Predicted effects of nanobody edits at a helix-turn-helix protein from Blautia

The target was an HTH cro/C1-type domain-containing protein from Blautia, possibly represented here by a single domain. Its site comprised helical residues Arg14, Thr15, Gln21, Ala22, Tyr23, His26 and Arg32, the loop from Gly18 to Thr20, and a later helical stretch from Leu79 to Ser87.

Target sequence: MNISDFPNNLRVLRTARGYTQAYMGHKLHIQRQSYCNYENGQRSPSLEITSSIAEILGVDLNTLITAKLPADVLTKEDLAVLEDYLSLPPKAQADIRLQIEQLKMNSAES

Starting nanobody: EVKLVESGGGLVQPGGSLRLSCAASGSIFIPLEMGWYRQTPGKQRDLVADIHIDGITFYGDSVKGRFTISRDNTKNTVYLQMNSLKPEDTAVYYCYGEGLTGPQYWGQGTQVTVSS

Here is the predicted structure of the unmutated complex.
């Protein structure tokens, strides 16, 4: 049983969803710092709160608890790119998505 | 570097209104989370209101129904409309921003004083 996996699972899944720690705290109706303490391993959430977290993150509860997500499944560079994208105005985001689609079509190969 | 600059604080009578503004300057980048906390001497900072980049809002229980948070992502600015102000709303109001990985970053604070 490795308790350190659970705080890491929270961080990885939250960041992959593009959610801030403040957002998680708000959705859970707890203070941001209380949520932050779950991610840094300072405190364990109750079963009720853990269930709510799983629902917010869009994963089943068993996966949230038992997963062994590599800490680097999203690298520092990946997270920087994601944050930059999410921090752009909607028009700029749409332009980037269009460019990605164009590149995917150009790379199609039989 | 993103800089948060608050404005709009001041002295107001009970029942009055104020509008706080917080501009995030320095680039086209918009903090994913922006909002306001307030602090009275000797107490911890309390959430006042928060707004996610997609427009979803959150309010502290004591201000719900009286305060309205909004943001203009084209101006990289968040606004807090404070109506029906009470003496209990007297505090230093701090704008903050937050991304995915870094800690929250804060403005300098602006004093709001509600007294007769």
């Amino acid at each position: 049983m490795n308790i350190s996996d659970f705080p890491n699972n929270l961080r990885v899944l939250r960041t992959a969803r593009g959610y801030t720690q403040a957002y998680m705290g708000h959705k859970l109706h707890i203070q941001r710092q209380s949520y932050c303490n779950y991610e840094n391993g300072q405190r364990s959430p109750s079963l009720e709160i853990t269930s709510s977290i799983a629902e917010i993150l869009g994963v089943d509860l068993n996966t949230l608890i038992t997963a062994k997500l590599p800490a680097d499944v999203l690298t520092k560079e990946d997270l920087a790119v994601l944050e930059d994208y999410l921090s752009l105005p909607p028009k700029a985001q749409a332009d980037i998505r269009l460019q990605i689609e164009q590149l995917k079509m150009n790379s199609a190969e039989s | 570097e993103v800089k948060l600059v608050e404005s709009g604080g001041g002295l107001v009578q009970p029942g009055g209104s104020l509008r706080l503004s917080c501009a995030a300057s320095g680039s086209i980048f918009i903090p994913l989370e922006m909002g306001w906390y307030r602090q009275t001497p000797g107490k911890q900072r309390d959430l006042v209101a928060d707004i996610h980049i997609d427009g979803i809002t959150f309010y502290g229980d004591s201000v719900k129904g009286r305060f309205t948070i909004s943001r203009d992502n084209t101006k990289n600015t968040v606004y807090l409309q404070m109506n029906s102000l009470k003496p209990e709303d007297t505090a230093v109001y701090y704008c903050y921003g937050e991304g995915l990985t870094g800690p929250q970053y804060w403005g300098q604070g602006t004093q709001v004083t509600v007294s007769s």

The binder was a 116-residue nanobody, numbered sequentially along its chain. All structures and binding effects described here were computed, and none was measured in a laboratory. Each mutant was made from the working design, the best one up to that point, and compared with it. Edits were discarded unless noted.

The binder's Glu33 to Leu, in CDR1, had no appreciable predicted effect on binding. Leucine kept the packing against target Ala22 but lost contact with Thr20. Binder Glu98 picked up a hydrogen bond to Thr20 while releasing the Gln21 backbone, which may have compensated. Glu33 was retained.

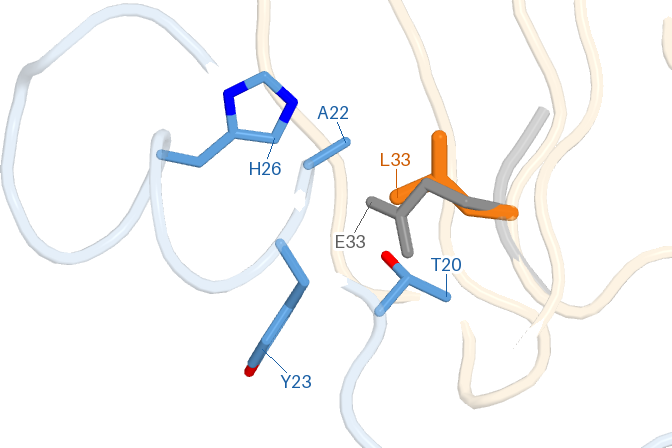
Glu33 to Leu beside target Thr20, Ala22, Tyr23 and His26, with the old side chain gray, the new one orange and target residues blue. Throughout, dashed lines are the polar contacts of just the one model drawn; the text counts only contacts that most of the models share.

Following Gly99 to Leu and Leu100 to Pro in CDR3, the modelled complex was far less stable, with no reliable pose. Gly99 had made little contact, but Leu100 had packed against target Gly18, Tyr19, Leu82 and Glu83 and hydrogen-bonded through its backbone to Arg14 and Glu83. Proline lacks a backbone NH, which could have disrupted this arrangement.

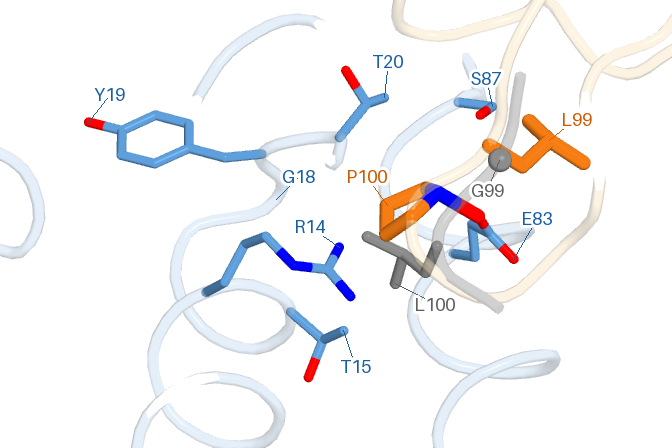
Gly99 to Leu and Leu100 to Pro near target Arg14, Tyr19, Thr20 and Glu83.

Scoring Glu33 to Asn suggested poorer binding, and the binder could not be placed confidently. Since leucine had been tolerated, losing the charge was an unlikely explanation. The short, polar asparagine may have packed less well against target Ala22.

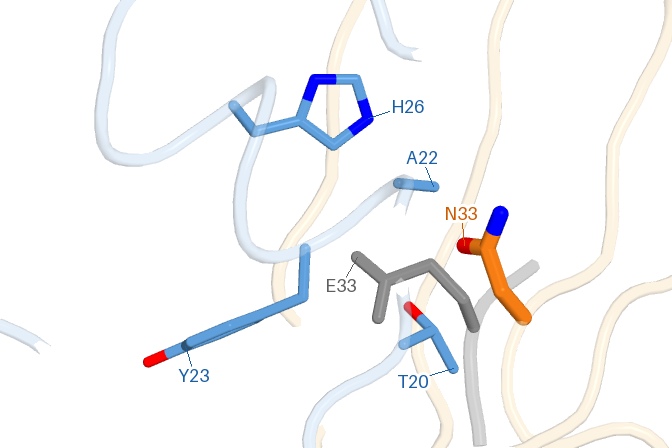
Glu33 to Asn beside target Thr20, Ala22, Tyr23 and His26.

Given Phe58 to Tyr in CDR2 and Glu98 to Lys in CDR3, the binder was expected to bind far worse, and its pose became uncertain. Phe58 had rested on target Tyr23, His26 and Lys27. Glu98 had formed a salt bridge with Arg32 and hydrogen bonds to the Gln21 and Ala22 backbone. Charge reversal beside Arg32 was a plausible cause, although neither edit was tested alone.

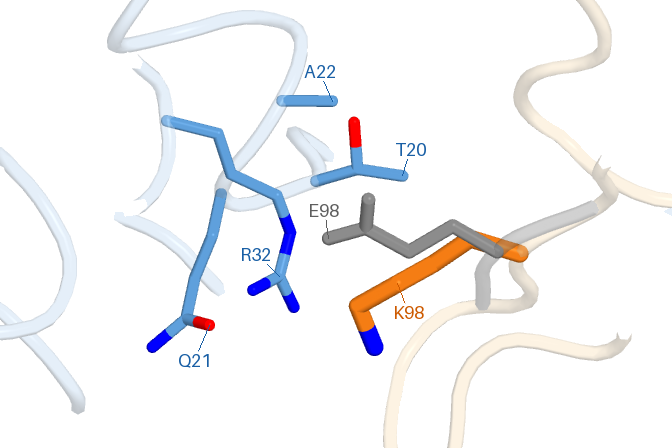
Glu98 to Lys, overlaid on the earlier pose, with target Thr20, Gln21, Ala22 and Arg32.

Thr101 to Pro was predicted to be strongly unfavorable and gave no dependable pose. Threonine had packed only against target Leu79, so the size of the loss hinted that proline distorted the CDR3 backbone next to Leu100.

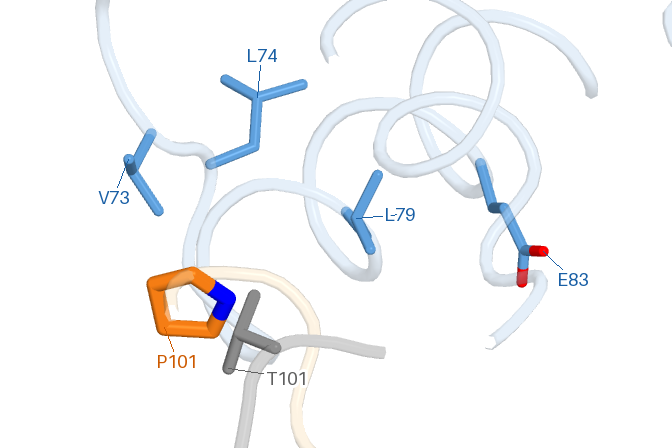
Thr101 to Pro near target Leu74, Leu79 and Glu83.

After Asp50 to Asn in CDR2 and Leu100 to Thr, the computed complex was much less stable and its geometry unresolved. Asp50 had hydrogen-bonded to target His26, and asparagine removed its charge. Threonine shortened the side chain that had lain between target Tyr19 and Leu82. Either change could have been responsible.

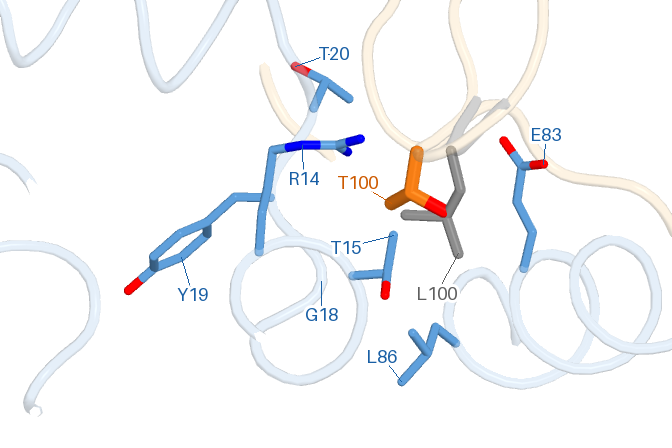
Leu100 to Thr near target Arg14, Gly18, Tyr19 and Glu83.

For Asp50 to Gln with Thr101 to Trp, the calculations pointed to poorer binding, without a trustworthy pose. Glutamine may have been too long to reproduce the hydrogen bond to target His26, or tryptophan too bulky beside Leu79.

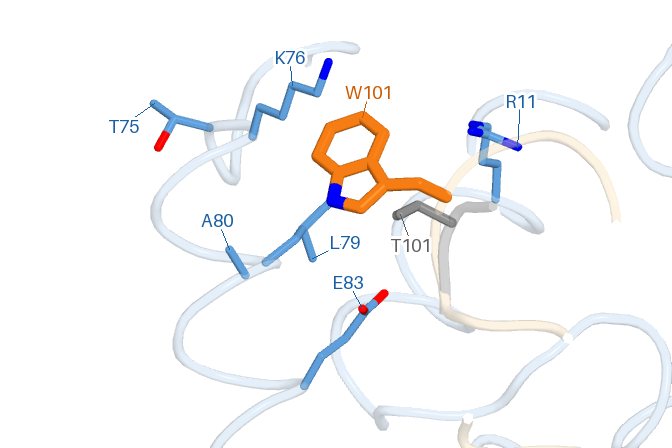
Thr101 to Trp near target Lys76, Leu79 and Glu83.

With Leu32 to Glu and Glu33 to Tyr, the binder was predicted to bind much worse and had no settled position. Leu32 had packed against target Thr20, Glu83 and Leu86, so glutamate would have brought negative charge to a partly nonpolar, partly acidic surface. Tyrosine might also have crowded Thr20 and Ala22.

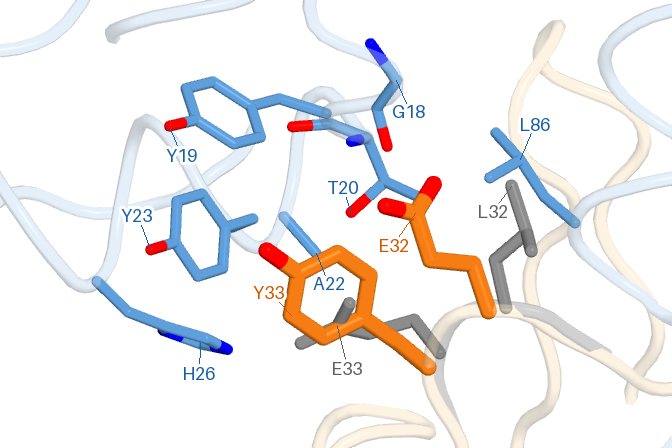
Leu32 to Glu and Glu33 to Tyr, overlaid on the earlier pose, with target Thr20, Ala22, Tyr23 and Leu86.

Leu100 to Val was unfavorable in the prediction, which yielded no convincing pose. Valine is nonpolar but shorter, and it branches next to the backbone. It probably could not match leucine's reach across target Gly18, Tyr19 and Leu82.

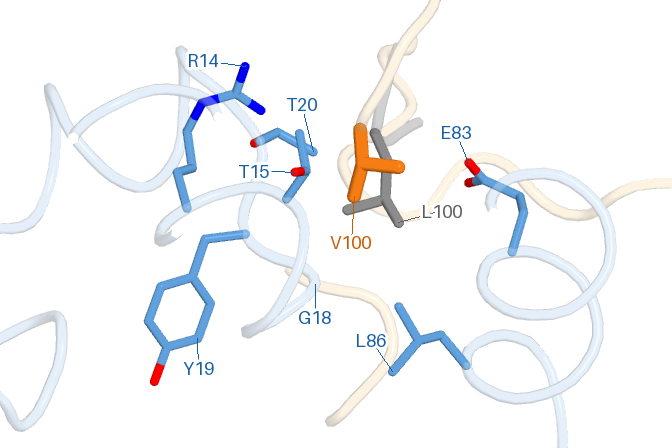
Leu100 to Val near target Arg14, Gly18, Tyr19 and Glu83.

Following Leu100 to Gln, the modelled complex was far less stable, again lacking a defined pose. Glutamine had the length but carried a polar amide toward target Tyr19 and Leu82. Together with the valine result, this implied that both shape and nonpolar character mattered.

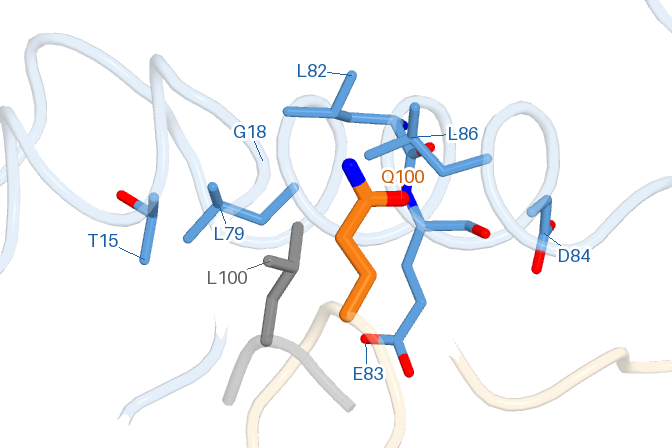
Leu100 to Gln, overlaid on the earlier pose, with target Thr15, Gly18, Leu82 and Glu83.

Scoring Phe58 to Trp with Gly99 to Asn suggested better binding. Tryptophan kept the packing on target Tyr23 and His26, though not Lys27, and asparagine packed against Glu83, which glycine had only grazed. The broader ring, the added CDR3 contact or both may have outweighed the loss of a hydrogen bond from the binder's Ile30 backbone to target Ser87. This mutant became the working design.

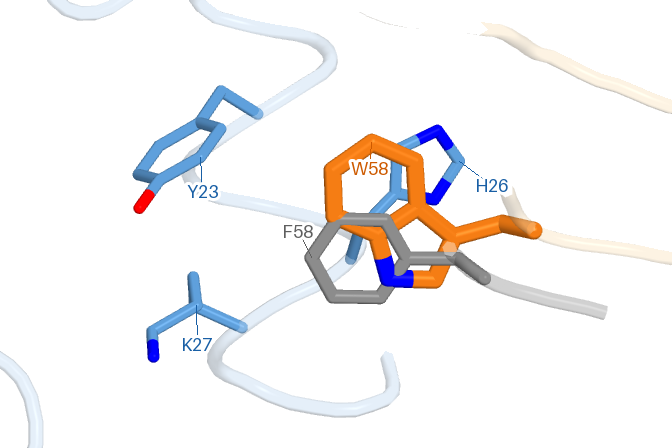
Phe58 to Trp beside target Tyr23, His26 and Lys27.

Given Phe29 to Leu in CDR1 and Ile53 to Ser in CDR2, the binder was expected to bind worse. Phe29 had no persistent contact in the working design, whereas leucine packed against target Asp84, Ser87 and Leu88. Serine, however, gave up isoleucine's packing on Ser87 and only brushed Leu86, a loss that may have exceeded the gain.

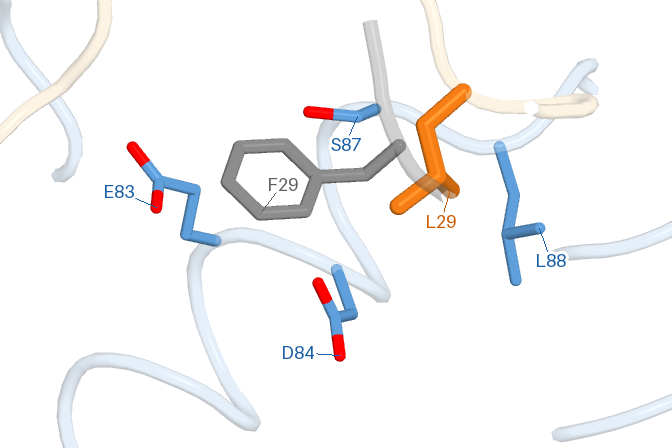
Phe29 to Leu near target Asp84, Ser87 and Leu88.

His52 to Tyr, in CDR2, was predicted to be favorable. Tyrosine preserved the packing on target Tyr23 and added a hydrogen bond to the Gly18 backbone, while binder Glu33 gained packing against Ala22 and Tyr23. The longer, hydroxyl-tipped ring apparently reached a backbone group that histidine could not. The edit was carried into the working design.

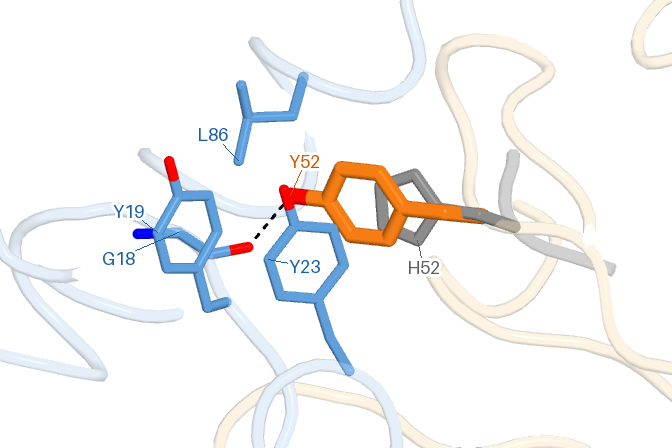
His52 to Tyr beside target Gly18, Tyr19, Tyr23 and Leu86.

After Tyr52 to Lys and Thr101 to Ser, the computed complex was much less stable, and no pose could be trusted. Thr101 had by then been only marginally in contact with the target. Loss of the tyrosine's interactions with target Tyr23 and Gly18 was therefore the likelier cause, though it was not isolated.

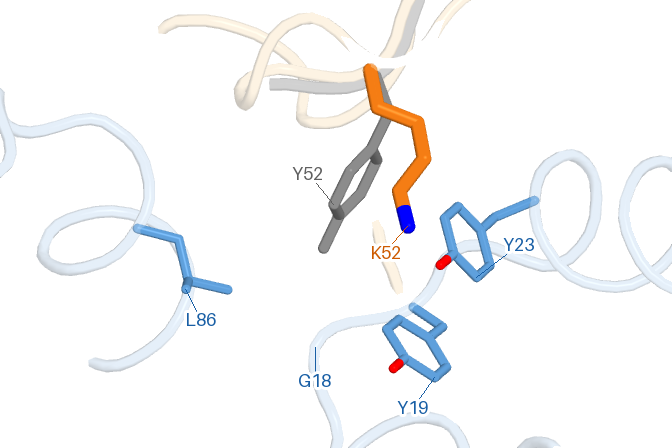
Tyr52 to Lys, overlaid on the earlier pose, with target Gly18, Tyr19, Tyr23 and Leu86.

For Phe29 to Asn with Glu33 to Met, the calculations indicated better binding. Asparagine hydrogen-bonded to target Asp84, which phenylalanine had scarcely reached. Methionine kept the packing on Ala22 and Tyr23 but left Thr20. As with leucine at position 33, binder Glu98 bonded to Thr20 and released the Gln21 backbone. Binder Leu100 also gained packing on target Thr15. The two contributions could not be separated, and both edits entered the working design.

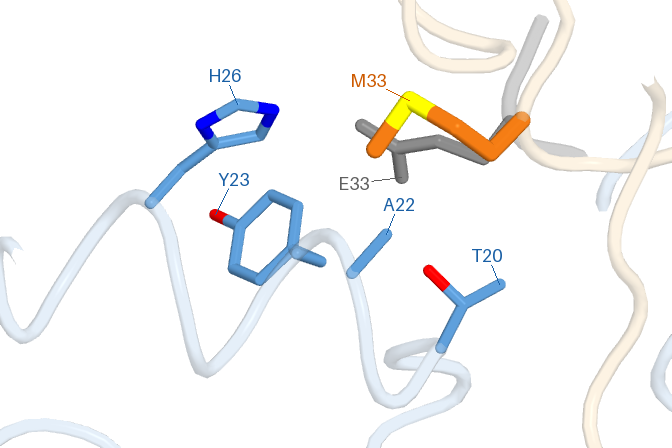
Glu33 to Met beside target Thr20, Ala22, Tyr23 and His26.

With Tyr52 to Val and, at the base of CDR3, Tyr96 to Glu, the binder was predicted to bind far worse and could not be positioned reliably. Valine offered neither a ring for target Tyr23 nor a hydroxyl for Gly18. Tyr96 had only skimmed Ala22, but a charge there might have disturbed the binder itself.

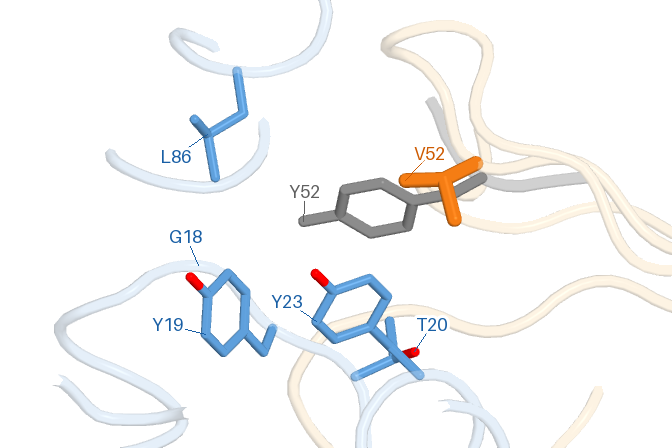
Tyr52 to Val near target Gly18, Tyr19, Tyr23 and Leu86.

Tyr96 to Phe with Leu100 to Ser was computed to be unfavorable. Phe96 made no lasting contact. Ser100 kept the backbone hydrogen bond to target Arg14 and packing on Thr15, but lost Gly18, Tyr19, Leu79, Leu82 and Glu83. Binder Asn29 also lost its bond to Asp84. New packing by binder Leu32, Met33 and Ile53 evidently did not compensate.

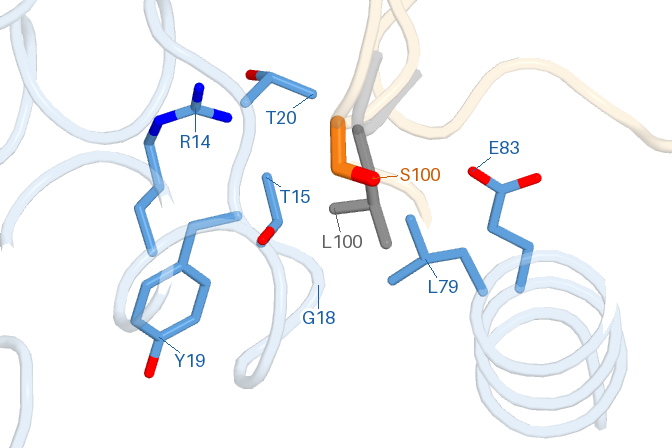
Leu100 to Ser near target Arg14, Thr15, Tyr19 and Glu83.

Following Asn29 to Gln and Ile53 to Gly, the modelled complex was less stable. The longer amide lost the hydrogen bond to target Asp84, and glycine lost the packing on Ser87, leaving only glancing contacts at both positions. Binder Leu100 traded target Leu79 for Thr20. These losses apparently outweighed a new bond from binder Asn73 to the Ser87 backbone and new Met33 packing on Thr20.

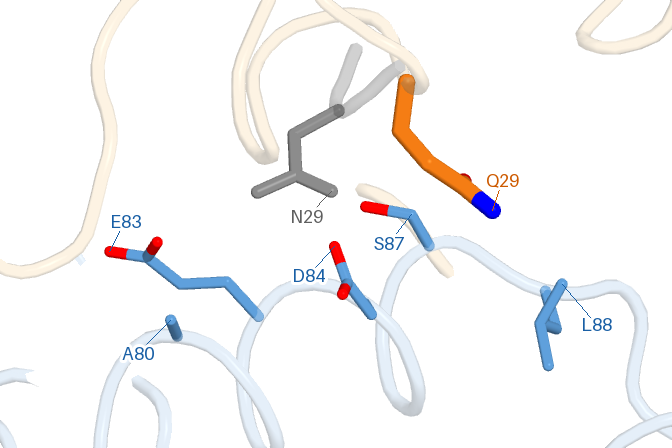
Asn29 to Gln near target Asp84, Ser87 and Leu88.

The best design overall carried Phe29 to Asn, Glu33 to Met, His52 to Tyr, Phe58 to Trp and Gly99 to Asn. It was predicted to bind far better than the starting nanobody, with a confidently modelled interface.

Final nanobody: EVKLVESGGGLVQPGGSLRLSCAASGSINIPLMMGWYRQTPGKQRDLVADIYIDGITWYGDSVKGRFTISRDNTKNTVYLQMNSLKPEDTAVYYCYGENLTGPQYWGQGTQVTVSS

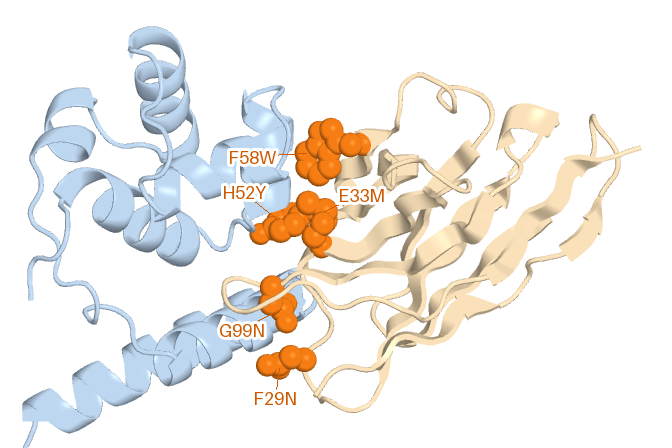
The final complex, with the target pale blue, the binder pale orange and side chains differing from the start shown as orange spheres.

Overall, the predictions favored a CDR3 anchored by Leu100, with its side chain against target Tyr19 and Leu82 and its backbone bonded to Arg14 and Glu83, and by an acidic Glu98 facing Arg32. Around target Tyr23 and His26 they favored aromatic binder residues, most clearly Tyr52 with its bond to Gly18, alongside Trp58 and a retained Asp50. Binder position 33 accepted leucine or methionine against target Ala22. Along the later helix, the preferred design placed nonpolar Leu32 and Ile53 against target Leu86 and Ser87, and short amides, Asn29 and Asn99, at Asp84 and Glu83. Support for most of these choices came from paired edits.

The changes most clearly disfavored were a shorter or polar residue at binder position 100, proline at 101 and asparagine at 33. On the weaker evidence of paired edits, the predictions also argued against a positive charge at 98, a negative charge at 32, replacing Asp50, removing the ring at 52 and shrinking Ile53.